The target is the quinol monooxygenase YgiN from Microbacteriaceae.

Its sequence: MTLRHVVTWTFAEPDPAARMRQLLEFKALLDALPPVIPEILALEVGINELYPDANWHITLVSEFADQAALERYQVHPAHKAVIEHNRGRTSGRAAVDFTVA

Our starting antibody Fv, numbered sequentially along each chain: VH: EVQLVQSGAEVKKPGASVKVSCKASGYTSDYDYIHWVRQAPGQGLEWIGGIYPGSEVTKYRQKFQGRVTMTADTSTSTVYMELSSLRSEDTAVYYCARTTVYIEGGKITALIDVWGQGTLVTVSS VL: DVQVTQSPSSLSASVGDRVTITCRSSQSKSRLKTKNFLSWYLHKPGKAPQLLIYEVSNRLSGVPDRFSGSGSGTDFTLTISSLQPEDFATYYCMQNGVPRITFGQGTKVEIK

Structure prediction before any mutation:
């Protein structure tokens, strides 16, 4: 059994080209976390490709052994640095955490 | 500049245990992950496992699960790898290595660039 | 469960030769596509392994320009454009992935 951690964001930048640059930067930062944070069992970042007027902009899908591992990940300096770098850019955040077999 | 200094060579009999130390000098972080890697004669490099020294959270390669224990003493900046129930095929040079995390201008890089000098463990009857 | 396979296991070459070593990794059993970071190491007897290339293609500071890395997905290559006397060693690829580190079997580069 593992814990699936899903987070989805909207970005405030209204210009699509400028927003894409921010999304690509955020994806690159998140993709760099697994070698640094052993608690991450799997991590995939996707930038929205469909329904741009309806869908949110970027999502993280990740796996952890349990809630304690997720909590250690969240306080890790590398994770905090990514979140701080991105601060002020996002306009929405939604998260779902659930167990998988 | 960080250096990893390992304990000296050991000779053990089959069935015994060995405990190898790895002391960091220079600046270290509680979030620097320490790996243990070995090389048996004529063989390639083999990852054994690793430890976060601050929390003592460990991961072991399945092959070594039940025979290896990694611990840390943060007051001396030292980690330990103990391998029990030794067999002749455990004869190897054992290395510790550190993942260094670089966070620079919104970029995160993890390198395993700092290695100890190696510790020869010989298991013979 | 991730496997990393190097090819060739050994090769003979002369100073000045171009040398290419390949590394193939298997994918994790996870349904998520976690980005893998592949590194290349040089290892000489009696010395600790030395990092040459990290994150597929980035040379570590101080590593000569003759070393280059490339690849994507599951297939990766280390190239030494003009072999020097000090380059005779065993080379390893290493996958720094989730949740484990895995080394290739090694490629011994010997003088012809």

Every structure and every effect on binding here comes from computation rather than experiment.

## Candidate 1: light-chain Val98Ala

We begin with light-chain Val98Ala in CDR-L3, where valine rests against target Pro34, Ile40 and Leu41. Predicted affinity decreases. The complex cannot be modelled reliably, but alanine may be too short to cover this nonpolar patch.

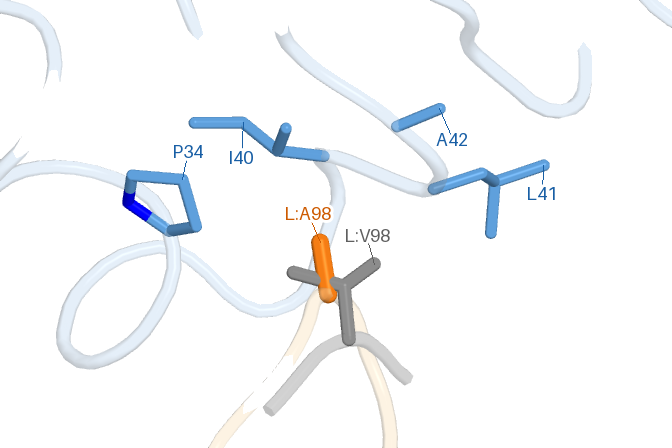
Light-chain Val98Ala, old side chain gray and new orange, with target Pro34, Ile40 and Leu41 in blue. The close-ups each come from a single predicted structure, whose polar contacts are dashed; the text goes by what most predictions agree on, which may be fewer bonds.

## Candidate 2: heavy-chain Ile103Tyr

Heavy-chain Ile103Tyr changes a CDR-H3 residue lying against Ala78 and Ala81 on a target helix. The candidate is a poorer predicted binder. Its placement is uncertain, leaving no contacts to explain why.

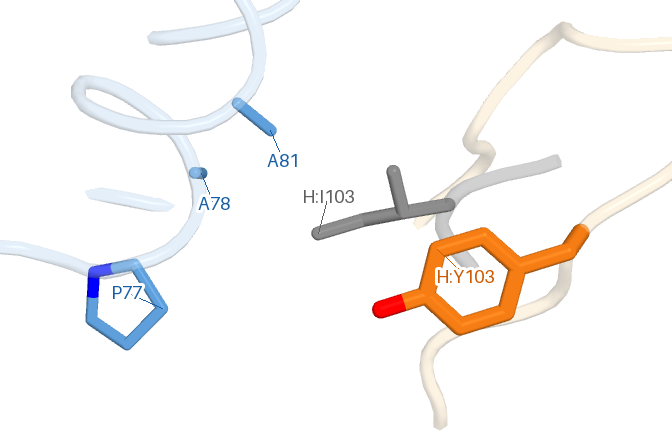
Heavy-chain Ile103Tyr, overlaid on the earlier pose, with target Pro77, Ala78 and Ala81.

## Candidate 3: heavy-chain Tyr52Phe, light-chain Lys35His

Now take two replacements together. Heavy-chain Tyr52, in CDR-H2, touches target Pro38 and hydrogen-bonds to the Val36 backbone, while light-chain Lys35, in CDR-L1, touches target Asp31. The pair is predicted to be deleterious. No dependable structure emerges, and this candidate alone cannot separate the two effects.

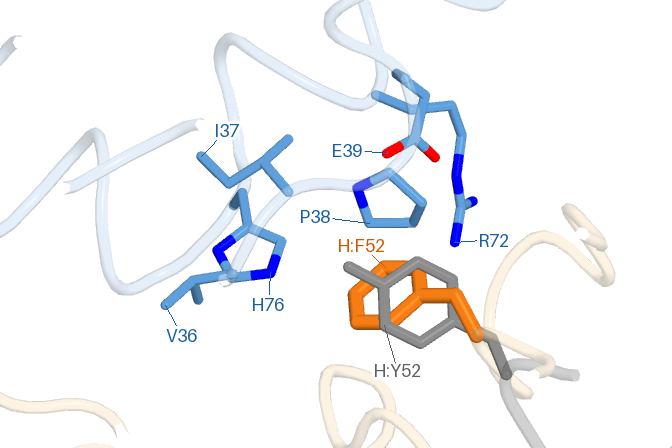
Heavy-chain Tyr52Phe with target Val36, Pro38 and His76.

## Candidate 4: light-chain Phe37Tyr

Light-chain Phe37Tyr adds a hydroxyl to a CDR-L1 ring that sits against target Asp31, Ala32 and Pro35. Predicted affinity decreases, and the binding geometry is unresolved. Perhaps the hydroxyl lacks room or a hydrogen-bond partner.

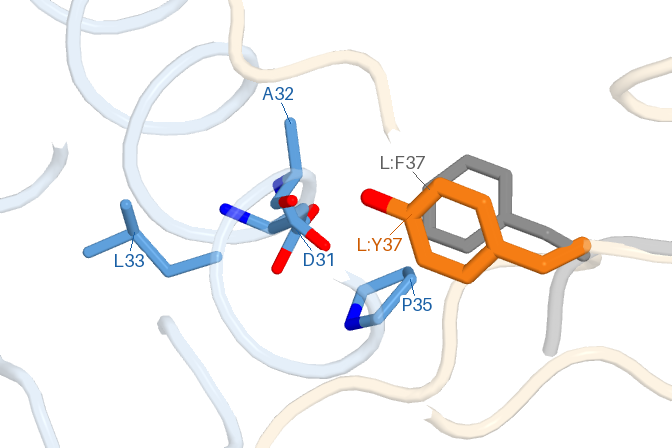
Light-chain Phe37Tyr, overlaid on the earlier pose, with target Asp31, Ala32 and Pro35.

## Candidate 5: light-chain Leu32His

Also in CDR-L1, light-chain Leu32His replaces a leucine lying across Ala42, Glu44 and Val61 on the target's strands. This is a poorer predicted binder, with no trustworthy pose. A polar ring may be a weak substitute for hydrophobic packing here.

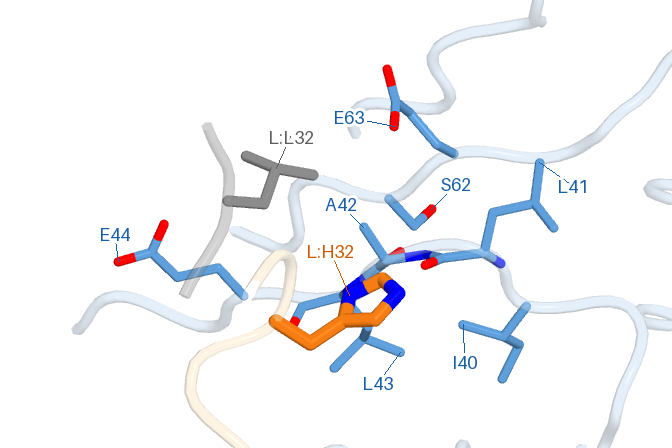
Light-chain Leu32His, overlaid on the earlier pose, with target Ala42, Glu44 and Ser62.

## Candidate 6: light-chain Leu32Arg

Light-chain Leu32Arg puts a positive charge where that same leucine meets target Ala42, Glu44 and Val61. The replacement is predicted to be deleterious. Without a reliable model, we can only suggest that attraction to Glu44 fails to repay the lost nonpolar contact.

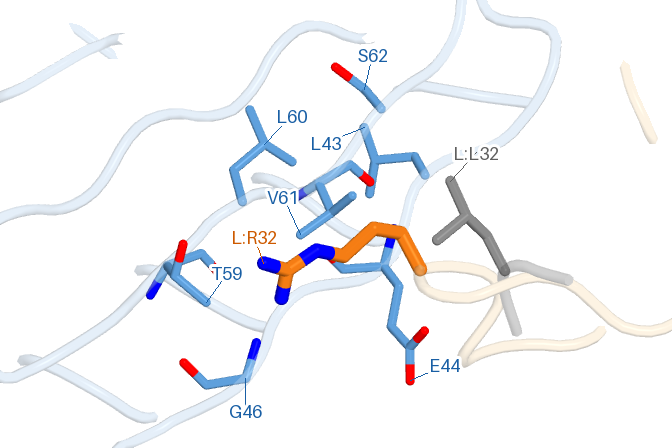
Light-chain Leu32Arg, overlaid on the earlier pose, with target Glu44, Val61 and Ser62.

## Candidate 7: heavy-chain Tyr33Phe

In CDR-H1, heavy-chain Tyr33Phe removes the hydroxyl from a ring touching target Pro38. Predicted affinity is essentially unchanged. Phenylalanine keeps the proline contact, suggesting that the hydroxyl contributes little.

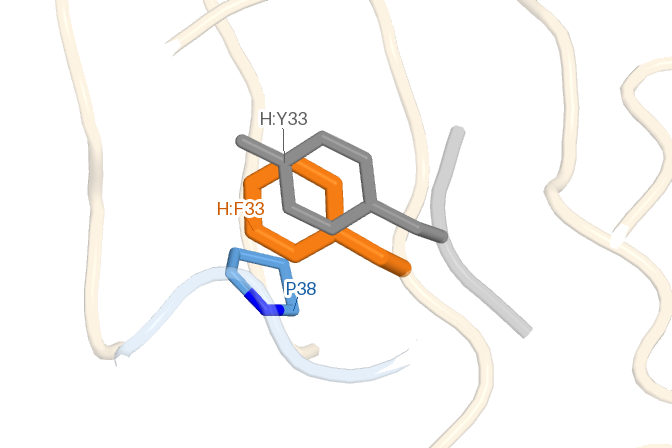
Heavy-chain Tyr33Phe with target Pro38.

## Candidate 8: heavy-chain Tyr52Phe

Here is heavy-chain Tyr52Phe alone, at the tyrosine that touches target Pro38 and bonds to the Val36 backbone. It is predicted to be neutral, and the starting design remains our reference. The packing survives, and the lost hydrogen bond appears dispensable. That points to light-chain Lys35His, alone or in combination, as the liability in candidate 3.

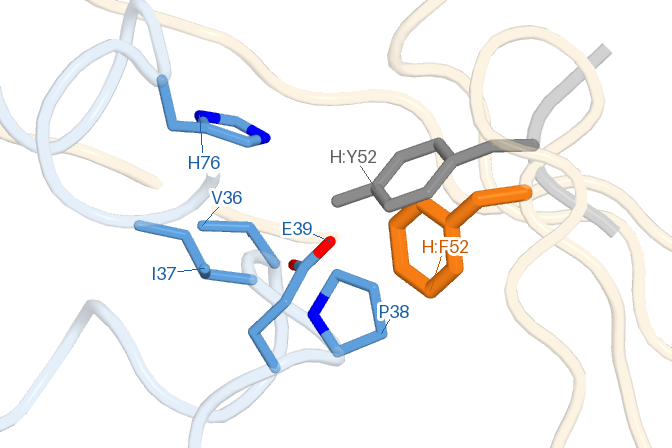
Heavy-chain Tyr52Phe with target Val36, Pro38 and Glu39.

## Candidate 9: light-chain Pro99Ala

Light-chain Pro99Ala replaces a CDR-L3 proline that only grazes target Leu41. Predicted affinity increases greatly, and this candidate becomes the reference.

Alanine merely brushes target Pro34 and Pro35, while light-chain Val98 loses its packing against target Pro34 and Leu41, so these contacts do not explain the gain. Removing proline frees the backbone and restores an amide hydrogen, which may let the loop settle more favorably.

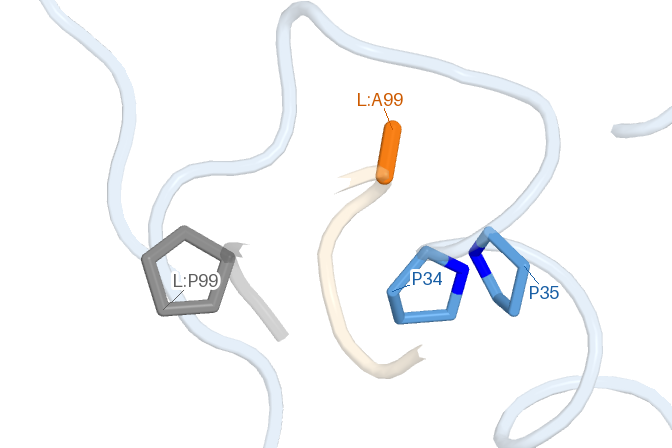
Light-chain Pro99Ala, the old binder overlaid on the new pose, with target Pro34 and Pro35.

## Candidate 10: heavy-chain Ile108Leu, light-chain Leu32Ile

Next, two side chains become their isomers. Heavy-chain Ile108, in CDR-H3, contacts target Val36 and Ala78, and light-chain Leu32 contacts target Ala42, Glu44, Val61 and Ser62. The result is a far poorer predicted binder that cannot be placed with confidence. Hydrophobicity hardly changes, so branching probably matters at one or both positions.

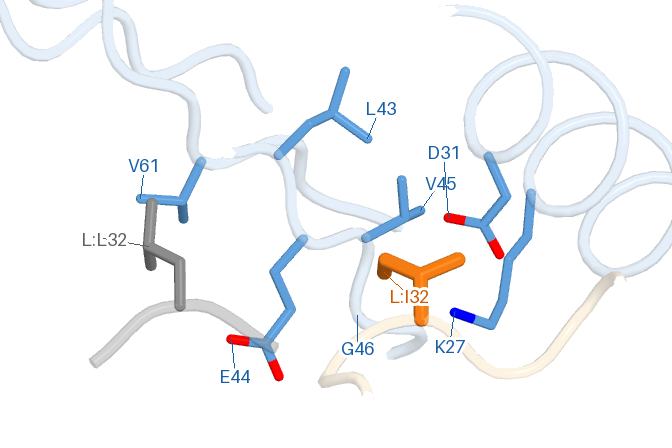
Light-chain Leu32Ile, overlaid on the earlier pose, with target Leu43, Glu44 and Val61.

## Candidate 11: heavy-chain Tyr52Glu

Heavy-chain Tyr52Glu replaces a tyrosine that, in the current reference, touches target Pro38 and hydrogen-bonds to His76. It is predicted to be strongly beneficial, and we carry it forward.

Glutamate keeps both interactions, despite the nearby negative charge of target Glu39. Elsewhere, light-chain Ala99 gains a backbone-to-backbone hydrogen bond with target Pro34, and heavy-chain Ile108 leaves target Ala78 and picks up Leu29 and Ala32. A carboxylate may partner the histidine better, or the smaller side chain may let the interface reseat.

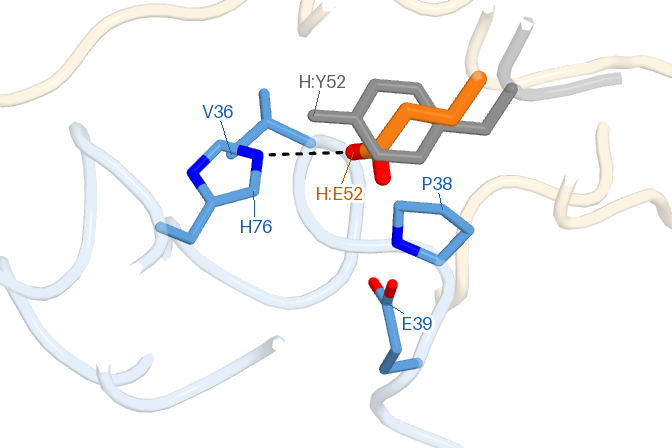
Heavy-chain Tyr52Glu with target Pro38, Glu39 and His76.

## Candidate 12: heavy-chain Ile103Tyr

Heavy-chain Ile103Tyr returns, with the isoleucine now touching only target Ala81. Predicted affinity holds about level, so the reference stays. Tyrosine lies against target Ala78 and Ala81 and hydrogen-bonds to the Ala78 backbone, without evident benefit. Compare candidate 2: a replacement's predicted effect depends on the design around it.

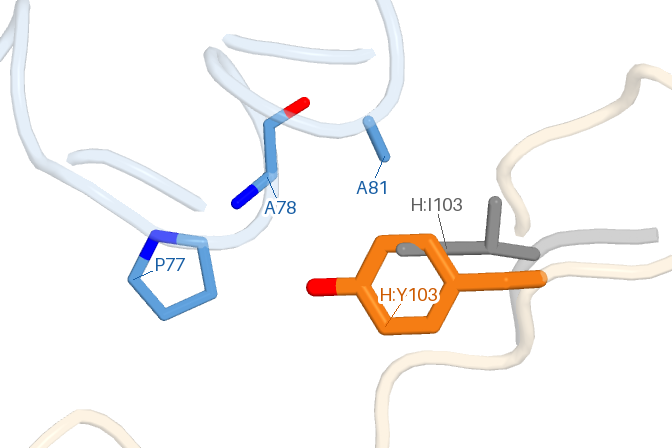
Heavy-chain Ile103Tyr with target Pro77, Ala78 and Ala81.

## Candidate 13: heavy-chain Gly106Lys

Heavy-chain Gly106Lys adds a side chain where CDR-H3 skims target Glu25, Leu29 and His85. It is predicted to be neutral and is not kept. Lysine reaches Glu25 and His85, forming a salt bridge with the glutamate. The cost of desolvating and ordering the lysine may cancel that attraction.

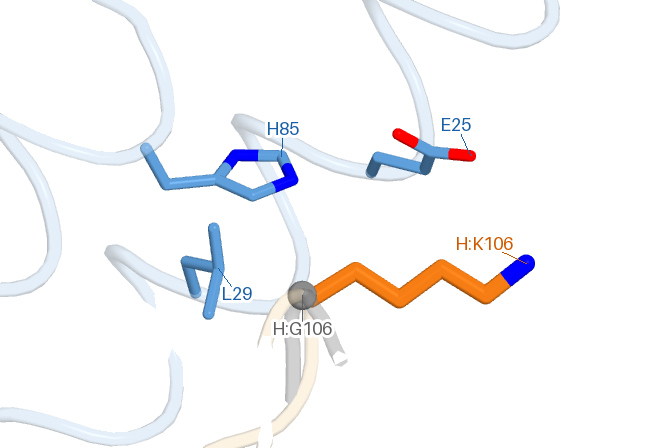
Heavy-chain Gly106Lys with target Glu25, Leu29 and His85.

## Candidate 14: light-chain Asn96Leu

In CDR-L3, light-chain Asn96Leu replaces an amide resting on target Pro35. Predicted affinity decreases. Leucine still touches that proline, but light-chain Ala99 no longer does, and heavy-chain Val57 loses target Glu39. The bulkier residue may nudge the binder out of position.

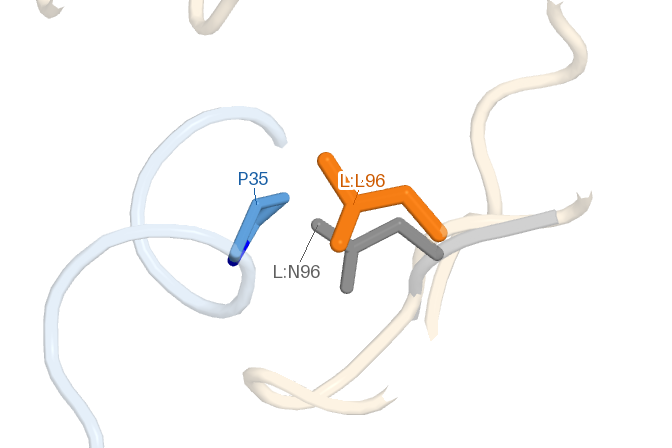
Light-chain Asn96Leu with target Pro35.

## Candidate 15: heavy-chain Tyr33Leu and Ile103Tyr

This candidate combines heavy-chain Tyr33Leu and Ile103Tyr, where the old residues touch target Pro38 and Ala81, respectively. It is a better predicted binder, and both replacements enter the reference.

Heavy-chain Leu33 covers target Val36 as well as Pro38, and heavy-chain Tyr103 covers target Ala78 and Ala81. Meanwhile, heavy-chain Val57 loses target Glu39, and light-chain Ala99 loses target Pro38. Since Ile103Tyr alone is predicted to be neutral, the gain probably needs the leucine, which may fit the nonpolar loop better. The two could also cooperate.

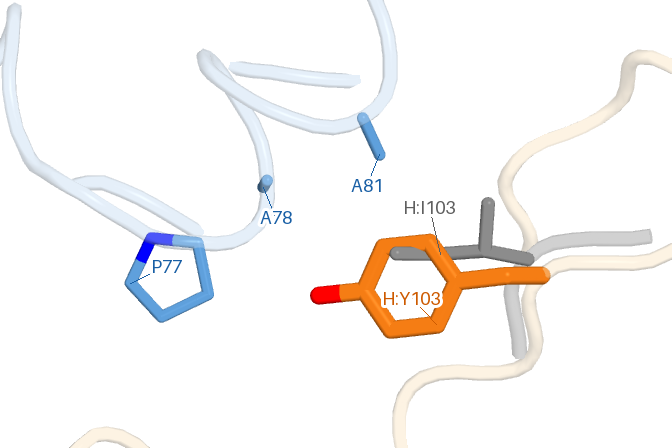
Heavy-chain Ile103Tyr beside target Pro77, Ala78 and Ala81.

## Candidate 16: light-chain Gly97Ile and Ala99Arg

Both replacements enlarge CDR-L3 residues. Light-chain Gly97 lightly touches target Pro34 and Pro35, while light-chain Ala99 bonds to the first proline's backbone and rests on the second. Predicted affinity decreases sharply.

Isoleucine finds no stable contact, and arginine trades alanine's interactions for target Pro38. Light-chain Val98 regains target Leu41, but heavy-chain Lys59 loses its packing against target Pro38 and its hydrogen bonds to the Pro38 and Ile40 backbones. Crowding or a changed loop shape is plausible, and either replacement could be responsible.

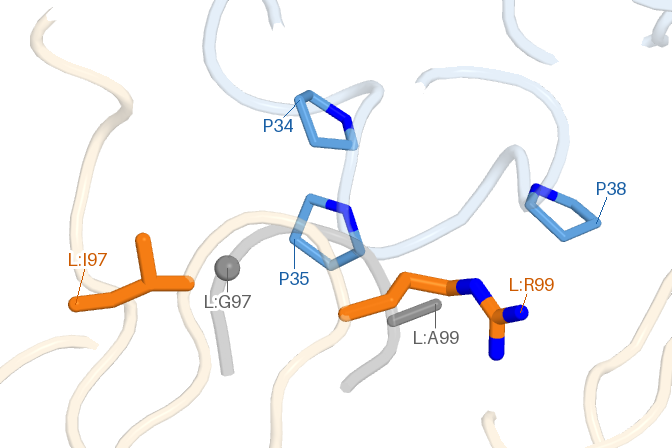
Light-chain Gly97Ile and Ala99Arg with target Pro34, Pro35 and Pro38.

## Candidate 17: light-chain Leu32Trp and Val98Phe

Here two aliphatic residues become aromatic. Light-chain Leu32 lies on target Ala42, Val61 and Ser62, and light-chain Val98 just grazes target Pro34, Ile40, Leu41 and Ala42. Together they are predicted to be neutral, and the reference stands.

Tryptophan adds target Arg4, Leu43 and Glu44, while phenylalanine firms up valine's contacts and adds Leu43. Light-chain Ala99 also regains target Pro38. However, light-chain Thr34 loses target Pro34 and its bond to the Leu43 backbone, and heavy-chain Lys59 loses its bond to target Ile40. These losses may offset the extra packing.

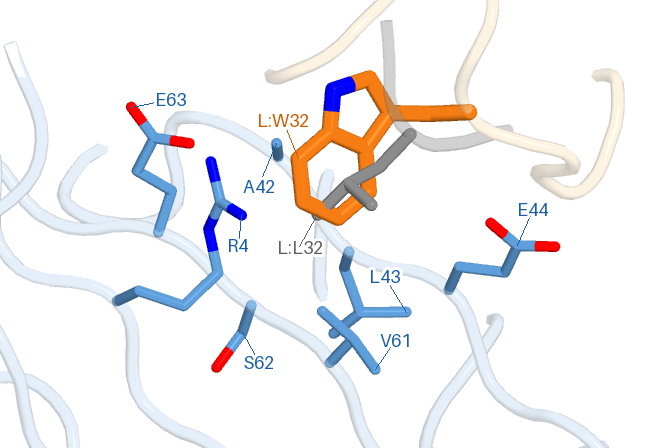
Light-chain Leu32Trp with target Arg4, Ala42, Glu44 and Val61.

## What the predictions favor

The best design is candidate 15, a far better predicted binder than the start, with a confidently modelled interface. It carries light-chain Pro99Ala and heavy-chain Tyr33Leu, Tyr52Glu and Ile103Tyr.

Its sequence: VH: EVQLVQSGAEVKKPGASVKVSCKASGYTSDYDLIHWVRQAPGQGLEWIGGIEPGSEVTKYRQKFQGRVTMTADTSTSTVYMELSSLRSEDTAVYYCARTTVYYEGGKITALIDVWGQGTLVTVSS VL: DVQVTQSPSSLSASVGDRVTITCRSSQSKSRLKTKNFLSWYLHKPGKAPQLLIYEVSNRLSGVPDRFSGSGSGTDFTLTISSLQPEDFATYYCMQNGVARITFGQGTKVEIK

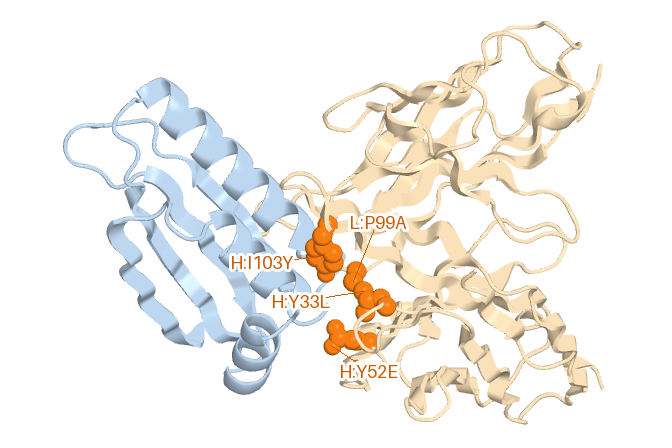
The whole final complex, target pale blue and binder pale orange, with side chains that differ from the start as orange spheres.

The modelled interface centers on the target loop from Pro34 to Ile40. Here the predictions favor leucine at heavy-chain 33, alongside tyrosine at 103 on the neighboring target helix, and glutamate at heavy-chain 52, facing target His76. They also favor a small residue with a free backbone amide at light-chain 99. Heavy-chain Lys59 and light-chain Thr34 supply hydrogen bonds to the target backbone that appear worth preserving.

Around that center, they favor keeping light-chain Leu32 and Phe37 and heavy-chain Ile108 for nonpolar packing, along with light-chain Asn96 and probably Lys35. They argue against histidine or arginine at light-chain 32, alanine at light-chain 98 in the starting loop, and enlarging light-chain 97 and 99 together. Extra contacts alone do not reliably raise predicted affinity, and the fit around the target's proline-rich loop seems to matter more.